# Recognition of a Burkholderia response regulator by a helical minibinder

A leucine near the start of a helix stood out at this site on the target, a response regulator transcription factor from Burkholderia. The starting design, a minibinder of 91 residues, approached that leucine with both its second and third helices.

Target sequence: MRKFKINVAFVNDRPLTCAGMQYIAHDNNVIELVGSYKTTDELVRELSGIQCDVAVIDYSVRGHTSHDGLTLMGYLRRAYPQLRVVILLAHENPLLIRSILRGGVTSIISKFDDLGHIVSAIHVCHSGGSYLSPVIKRVIDTGDESRETTVYQLTGRETEVLRLFFSGMTISQIAAKLHKGKQTISAQKMNAMKKLGLKNDIELIRYLQHMDLMD

Starting binder sequence: MSEEDREEVSERLKKLQKALVKASEKGSVDSDDVRFVIVVIASLLIKNKFENAKSLLKELRKEVGDEELKEKIEELSKIVEKLIKKQRKKS

A model of the two together, with the target as the first chain:
Amino acid sequence: MRKFKINVAFVNDRPLTCAGMQYIAHDNNVIELVGSYKTTDELVRELSGIQCDVAVIDYSVRGHTSHDGLTLMGYLRRAYPQLRVVILLAHENPLLIRSILRGGVTSIISKFDDLGHIVSAIHVCHSGGSYLSPVIKRVIDTGDESRETTVYQLTGRETEVLRLFFSGMTISQIAAKLHKGKQTISAQKMNAMKKLGLKNDIELIRYLQHMDLMD
Amino acid sequence: MSEEDREEVSERLKKLQKALVKASEKGSVDSDDVRFVIVVIASLLIKNKFENAKSLLKELRKEVGDEELKEKIEELSKIVEKLIKKQRKKS
């Protein structure tokens, strides 16, 4: 009955997401959670010492740019060719999703699709297949394919600045928190907005709110 | 869980999600983290895993500072406690 297990490592630094994933794994006879790490660097350091079939990586927790994510995927393919990767996304950016797919990731799940899709993705990915959850499929099918360049991908610094801005922090507060000048933070925010095709703060707020936080 | 209970849980989850949207607009919460755990709690409730849902609601309550969101978490927690008591009486 419980002979078959898929060894899964989870990468996430958000406390409620981590707590929720433990219940998903505990409630499933097929999943064995063999590691829970706060960063992808931590995962890479631990991979040689664990038996891991599938890594489920929360994209937002990495603070990754697509650039860093592509480098990680290249490294994992070379060093751990049997390891399968599932990306967990909290938002509906079609350019980001296509960039992840071009980087060699074949399985992407919206964090807000039915939880059965996380389990199905782990199983399908372990078997060598690919899996896109319904929200991800919808975004790809309806997205603007005319903007499929990697130049729209955010750096880790830009992503961090936007996350702090959306949490309600002012430029001055973000600058103080990150030990940077106000002009540096403003430039990072401006560059992120240019990459997303957003012209002002109102558009930025709408974009961030549209990422399935509004029901 | 009865159909009446299912409807009440659904209504409380909707109110909780609305409160989350408001808290997110104010920037008072990590909305991605909270939204994910709400999805897990909903899944546990559908599966009649009420003790596990209670445990996650406790974790959620600890992580949230927004007063309106706290209130909706507490309302759902009370319903879950009622469901736990119903489940124990049937056993």

The leucine, L16, belonged to a largely nonpolar target surface that included A19, G20, Y23, F112 and L115, bordered by the charged residues R14 and D27. All structures and binding effects described here were predicted by computation, and none was measured. Each candidate was made from the best design at that point, called the parent, and compared with it. Mutated positions always belong to the binder.

## 1. Positions 33 and 37

Mutating D to L at position 33 and V to N at position 37 made the modelled interaction far weaker. In the parent's second helix, D33 lay against target R14 and L16 and formed hydrogen bonds with T17 and the backbone of L16 and T17. V37 rested on target L16.

The candidate had no reliable bound arrangement. A leucine side chain cannot accept hydrogen bonds, and asparagine is a poor partner for a hydrocarbon surface, so either mutation could have been responsible.

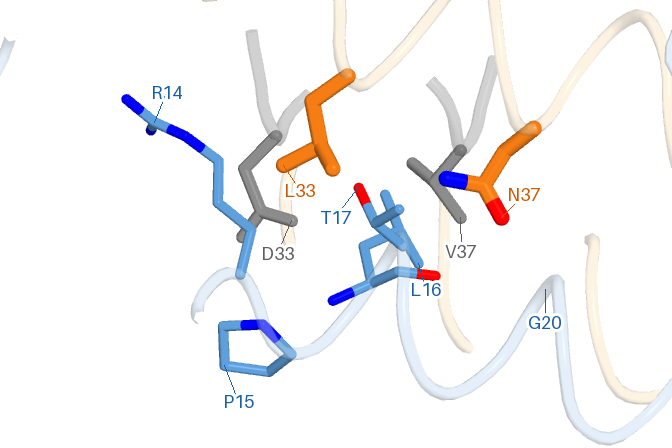
D to L at position 33 and V to N at position 37, with old side chains in gray, new ones in orange and target residues, including R14, L16 and T17, in blue. Each close-up shows one of several predicted models, with close polar atoms joined by dashes; the text counts only contacts that most of the models share.

## 2. Position 39

With V to L at position 39, the modelled interaction became much stronger. Valine, in the second helix, had touched target L115, whereas leucine lay against F112. Its extra reach probably allowed a better nonpolar fit with the aromatic ring. This candidate became the parent.

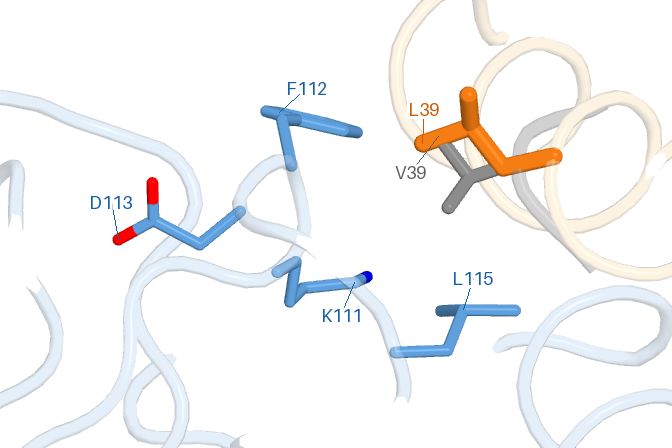
V to L at position 39, beside target K111, F112 and L115.

## 3. Positions 40 and 49

The pairing of V to T at position 40 with K to L at position 49 was expected to hurt greatly. V40 had nestled among target G20, I24 and L115, while K49, in a binder loop, had formed a salt bridge with target D27.

The mutant could not be placed on the target with confidence. Threonine brought a hydroxyl to a nonpolar position and leucine removed a complementary charge. Both were plausible costs, but their shares could not be separated.

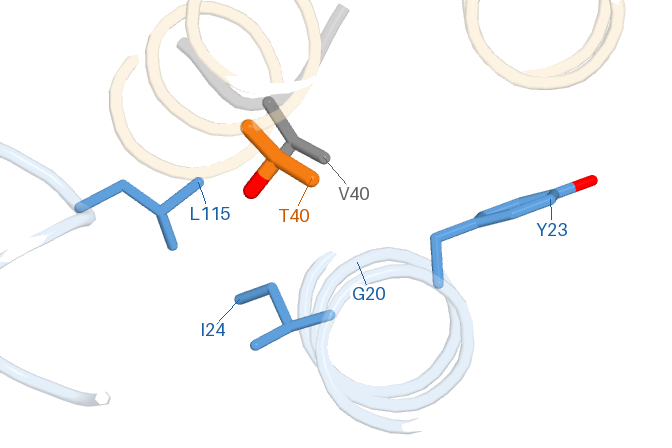
V to T at position 40, among target G20, Y23, I24 and L115.

## 4. Positions 33 and 35

Changing D to K at position 33 and R to W at position 35 sharply weakened the modelled interaction. No dependable complex emerged to replace the one in which D33 bonded to the target backbone and R35 leaned on target F112.

The start of a helix exposes backbone NH groups, which suit a carboxylate much better than a positively charged lysine. That mismatch was a likely cause, although the bulky tryptophan may also have interfered.

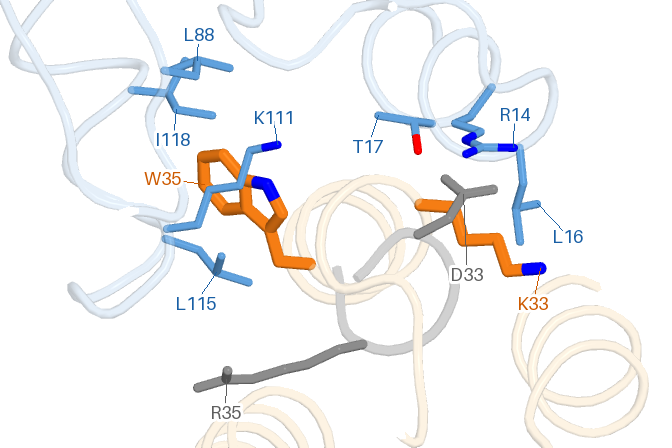
D to K at position 33 and R to W at position 35, with target residues including R14, L16, T17 and K111.

## 5. Positions 35 and 54

This candidate carried R to K at position 35 and K to R at position 54, and its modelled interaction was essentially unchanged. K35 lay against target F112 as arginine had, while position 54, in the third helix, made no lasting target contact in either form. The exchanges preserved charge and a long, flexible side chain, which probably explained the tolerance. Neither was retained.

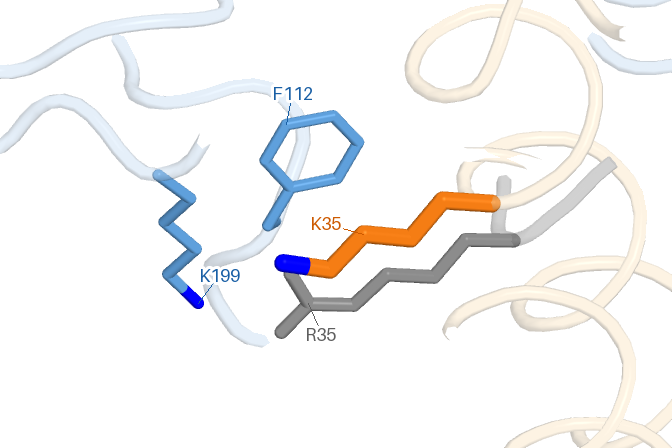
R to K at position 35, with target F112 and K199.

## 6. Positions 30 and 49

After D to Y at position 30 and K to T at position 49, the modelled interaction was far weaker. Both binder loop positions lost their salt bridges, to target R14 and D27 respectively. Y30 found no consistent partner, and T49 only grazed D27.

The disturbance spread. Binder D33 gained salt bridges with target R14 and K111 but lost its backbone hydrogen bonds to L16 and T17, and binder E63 left target P15. The peripheral charges may therefore have helped hold the binder in register.

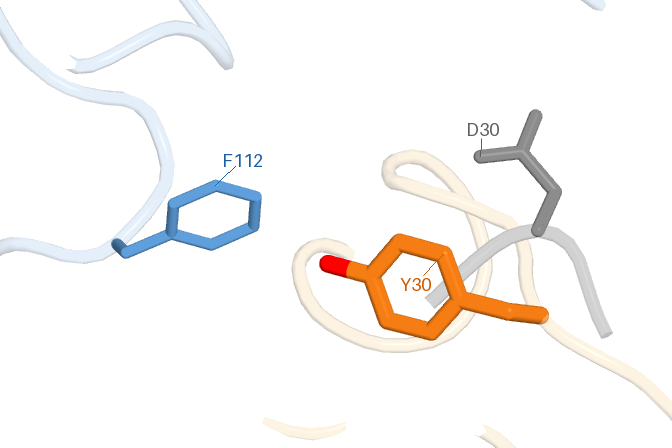
D to Y at position 30, with target F112 and the old binder superimposed on the new pose.

## 7. Position 49

On its own, K to R at position 49 was expected to make little difference. Arginine kept the salt bridge with target D27, although it lacked lysine's close packing against that residue. Alongside the leucine and threonine candidates, this suggested that positive charge mattered more here than exact shape. The parent kept lysine.

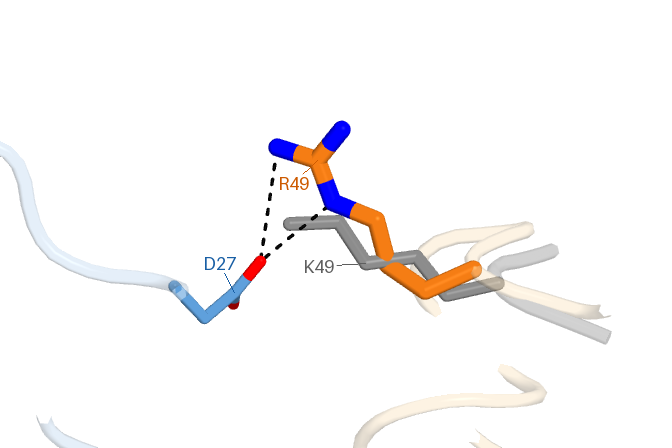
K to R at position 49, opposite target D27.

## 8. Positions 39 and 63

Introducing L to I at position 39 and E to R at position 63 left the modelled interaction about as strong as before. I39 touched both F112 and L115 of the target, preserving the aromatic contact that leucine had gained. R63 lay on target P15 and L16 just as glutamate had, so that contact seemed indifferent to the sign of the charge. The parent stayed in place.

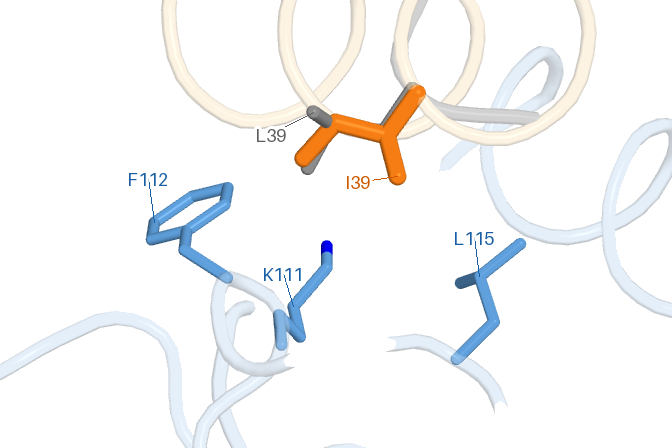
L to I at position 39, near target K111, F112 and L115.

## 9. Positions 35 and 59

Together, R to E at position 35 and E to F at position 59 were expected neither to help nor to hurt appreciably. E35 still met target F112. Where E59 had merely brushed target L16, phenylalanine covered P15, L16 and A19, while binder L56 lost contact with target G20.

That loss or the charge reversal might have offset the added nonpolar contact, but the structures did not settle the matter. Neither mutation was carried forward.

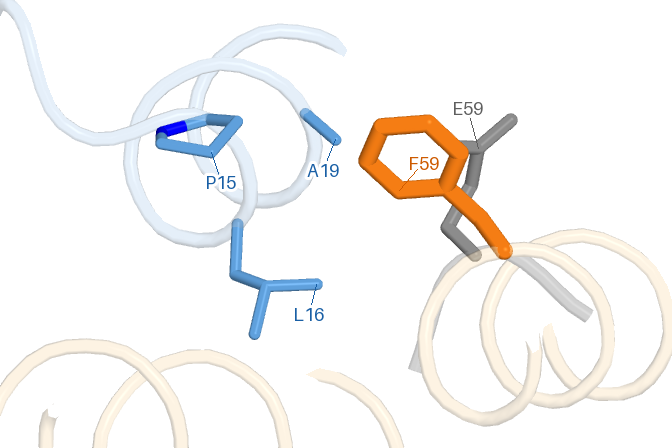
E to F at position 59, alongside target P15, L16 and A19.

## 10. Position 55

Mutation of S to V at position 55 had no clear effect on the modelled interaction. Serine, in the third helix, had scarcely reached target Y23, and valine rested against it. A small contact at the rim of the site may simply have contributed too little to register, and the parent was retained.

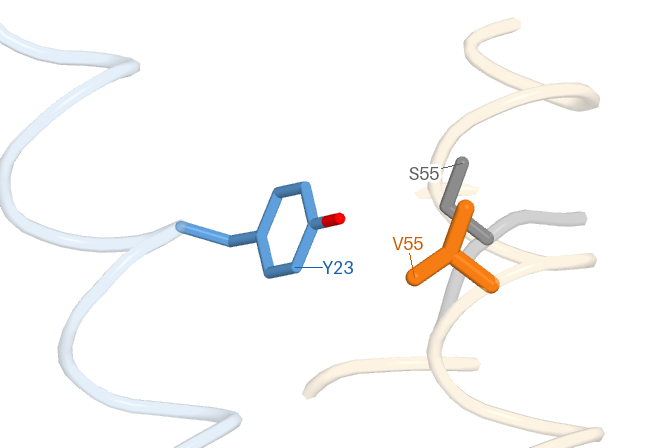
S to V at position 55, next to target Y23.

## 11. Positions 43 and 49

With S to Y at position 43 and K to R at position 49, the modelled interaction held roughly level. S43 had only skimmed target L115, whereas tyrosine pressed against it and formed a hydrogen bond with target D27. R49 maintained the salt bridge to D27, and binder S55 settled against target Y23. The richer contacts did not explain the neutral result, and the mutations were not kept.

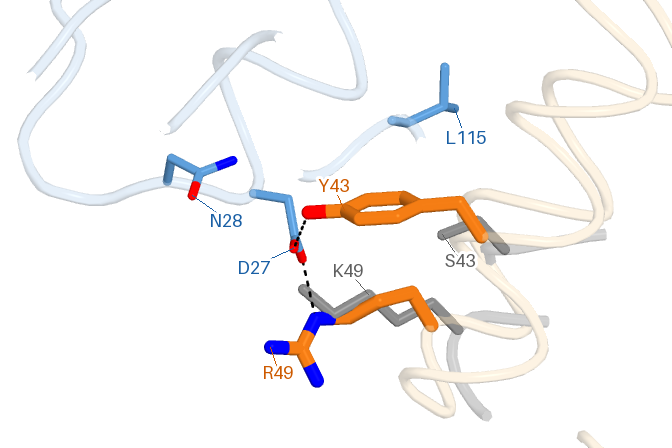
S to Y at position 43 and K to R at position 49, with target D27, N28 and L115.

## 12. Positions 33 and 60

Combining D to L at position 33 with L to W at position 60 was expected to hurt severely. In the parent, both residues touched target L16, with D33 also supplying its hydrogen bonds. The candidate's position on the target was too uncertain to assign contacts.

Tryptophan may have crowded the interface, but removal of D33 was the feature shared with candidates 1 and 4. The pattern pointed to the aspartate as an anchor, although it had not been mutated alone.

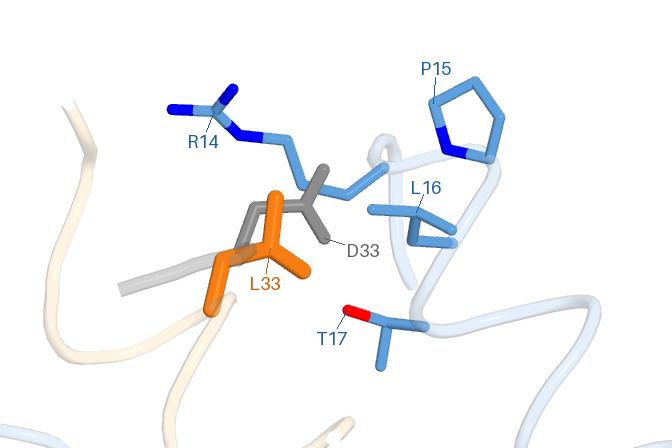
D to L at position 33, beside target R14, P15, L16 and T17.

## 13. Position 39

The single mutation L to W at position 39 made the modelled interaction much weaker. Tryptophan gave up leucine's contact with target F112 and made only glancing contact with D114 and L115. Binder D32 also lost its hold on F112. Leucine and isoleucine had both fitted here, so the rigid indole was probably too large for the space.

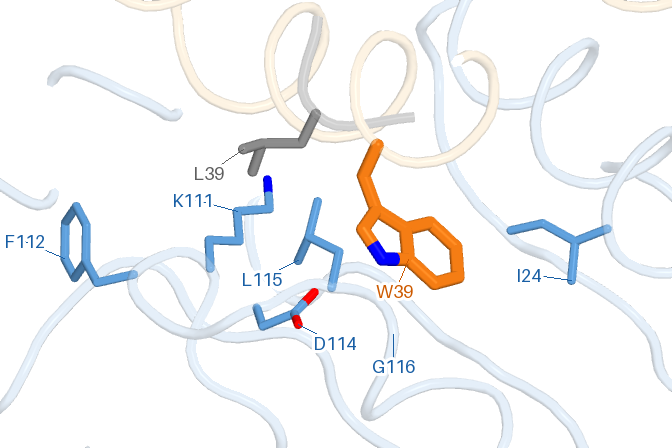
L to W at position 39, with target residues including F112, D114 and L115.

## 14. Positions 59 and 60

When E to Y at position 59 accompanied L to F at position 60, the modelled interaction got stronger. Tyrosine lay across target L16 and A19, where glutamate had hardly reached L16, and F60 maintained leucine's contact with L16. Binder L56 lost target G20, and binder E63 lost target P15.

The neighbouring rings may have enclosed L16 more completely. Neither mutation could be credited alone, especially as a ring at position 59 had brought no net gain in candidate 9. This design became the parent.

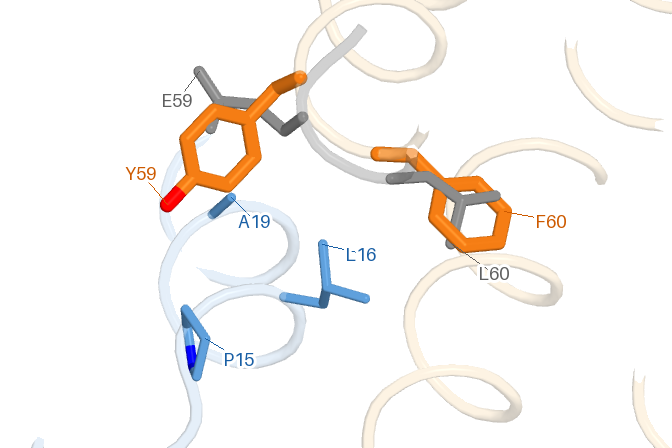
E to Y at position 59 and L to F at position 60, with target P15, L16 and A19.

## 15. Positions 32 and 39

The mutations D to E at position 32 and L to V at position 39 were expected to hurt. D32 had formed a hydrogen bond with target H91 and touched F112. Glutamate instead lay against target R14 and A90 and formed salt bridges with R14 and K111, while V39 returned to target L115.

Both positions thus left F112, and the new salt bridges apparently did not compensate. Candidate 2 made the return to valine a likely cause, leaving the effect of E32 unresolved. The parent was kept.

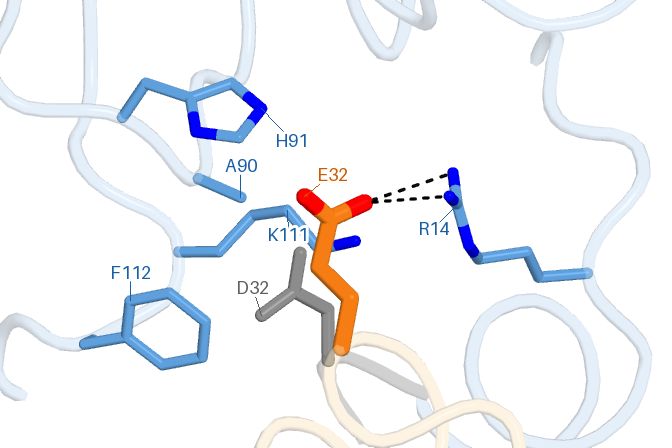
D to E at position 32, among target R14, A90, H91, K111 and F112.

## The resulting design and the preferences of the site

Candidate 14 was the best design overall, with a modelled interaction far stronger than that of the starting binder and a confidently predicted interface. It carried V to L at position 39, E to Y at position 59 and L to F at position 60.

Final binder sequence: MSEEDREEVSERLKKLQKALVKASEKGSVDSDDVRFVILVIASLLIKNKFENAKSLLKYFRKEVGDEELKEKIEELSKIVEKLIKKQRKKS

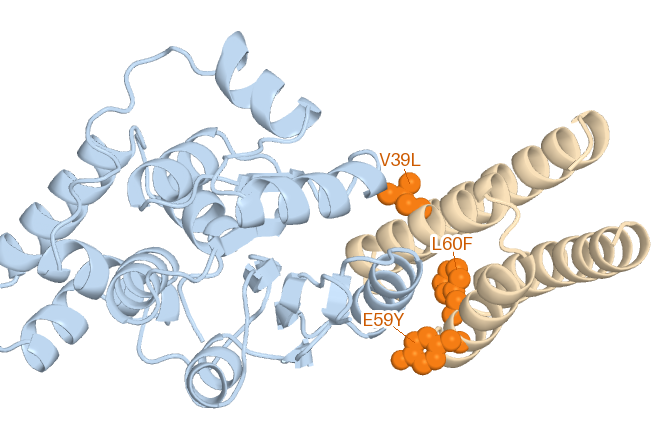
The final complex, with the target in pale blue, the binder in pale orange and side chains that differ from the start as orange spheres.

The predictions favored a nonpolar core with side chains of suitable size. The clearest preference was for leucine or isoleucine at binder position 39, within reach of target F112. Binder F36, which was never varied, lay among target residues including M21, I24 and I118, and V40 covered G20 and L115. Around target L16, the favored arrangement combined binder V37 with the aromatic pair Y59 and F60.

They also favored specific polar partners: aspartate at position 33 for the backbone of target L16 and T17, aspartate at 30 for target R14, and lysine or arginine at 49 for target D27. Binder positions 35, 43, 54, 55 and 63 tolerated the substitutions tried, without clear benefit.

The choices to avoid at position 39 were valine and tryptophan. On the less direct evidence of paired mutations, the predictions also disfavored replacing D33, removing the charges at 30 and 49, and putting polar side chains at 37 or 40.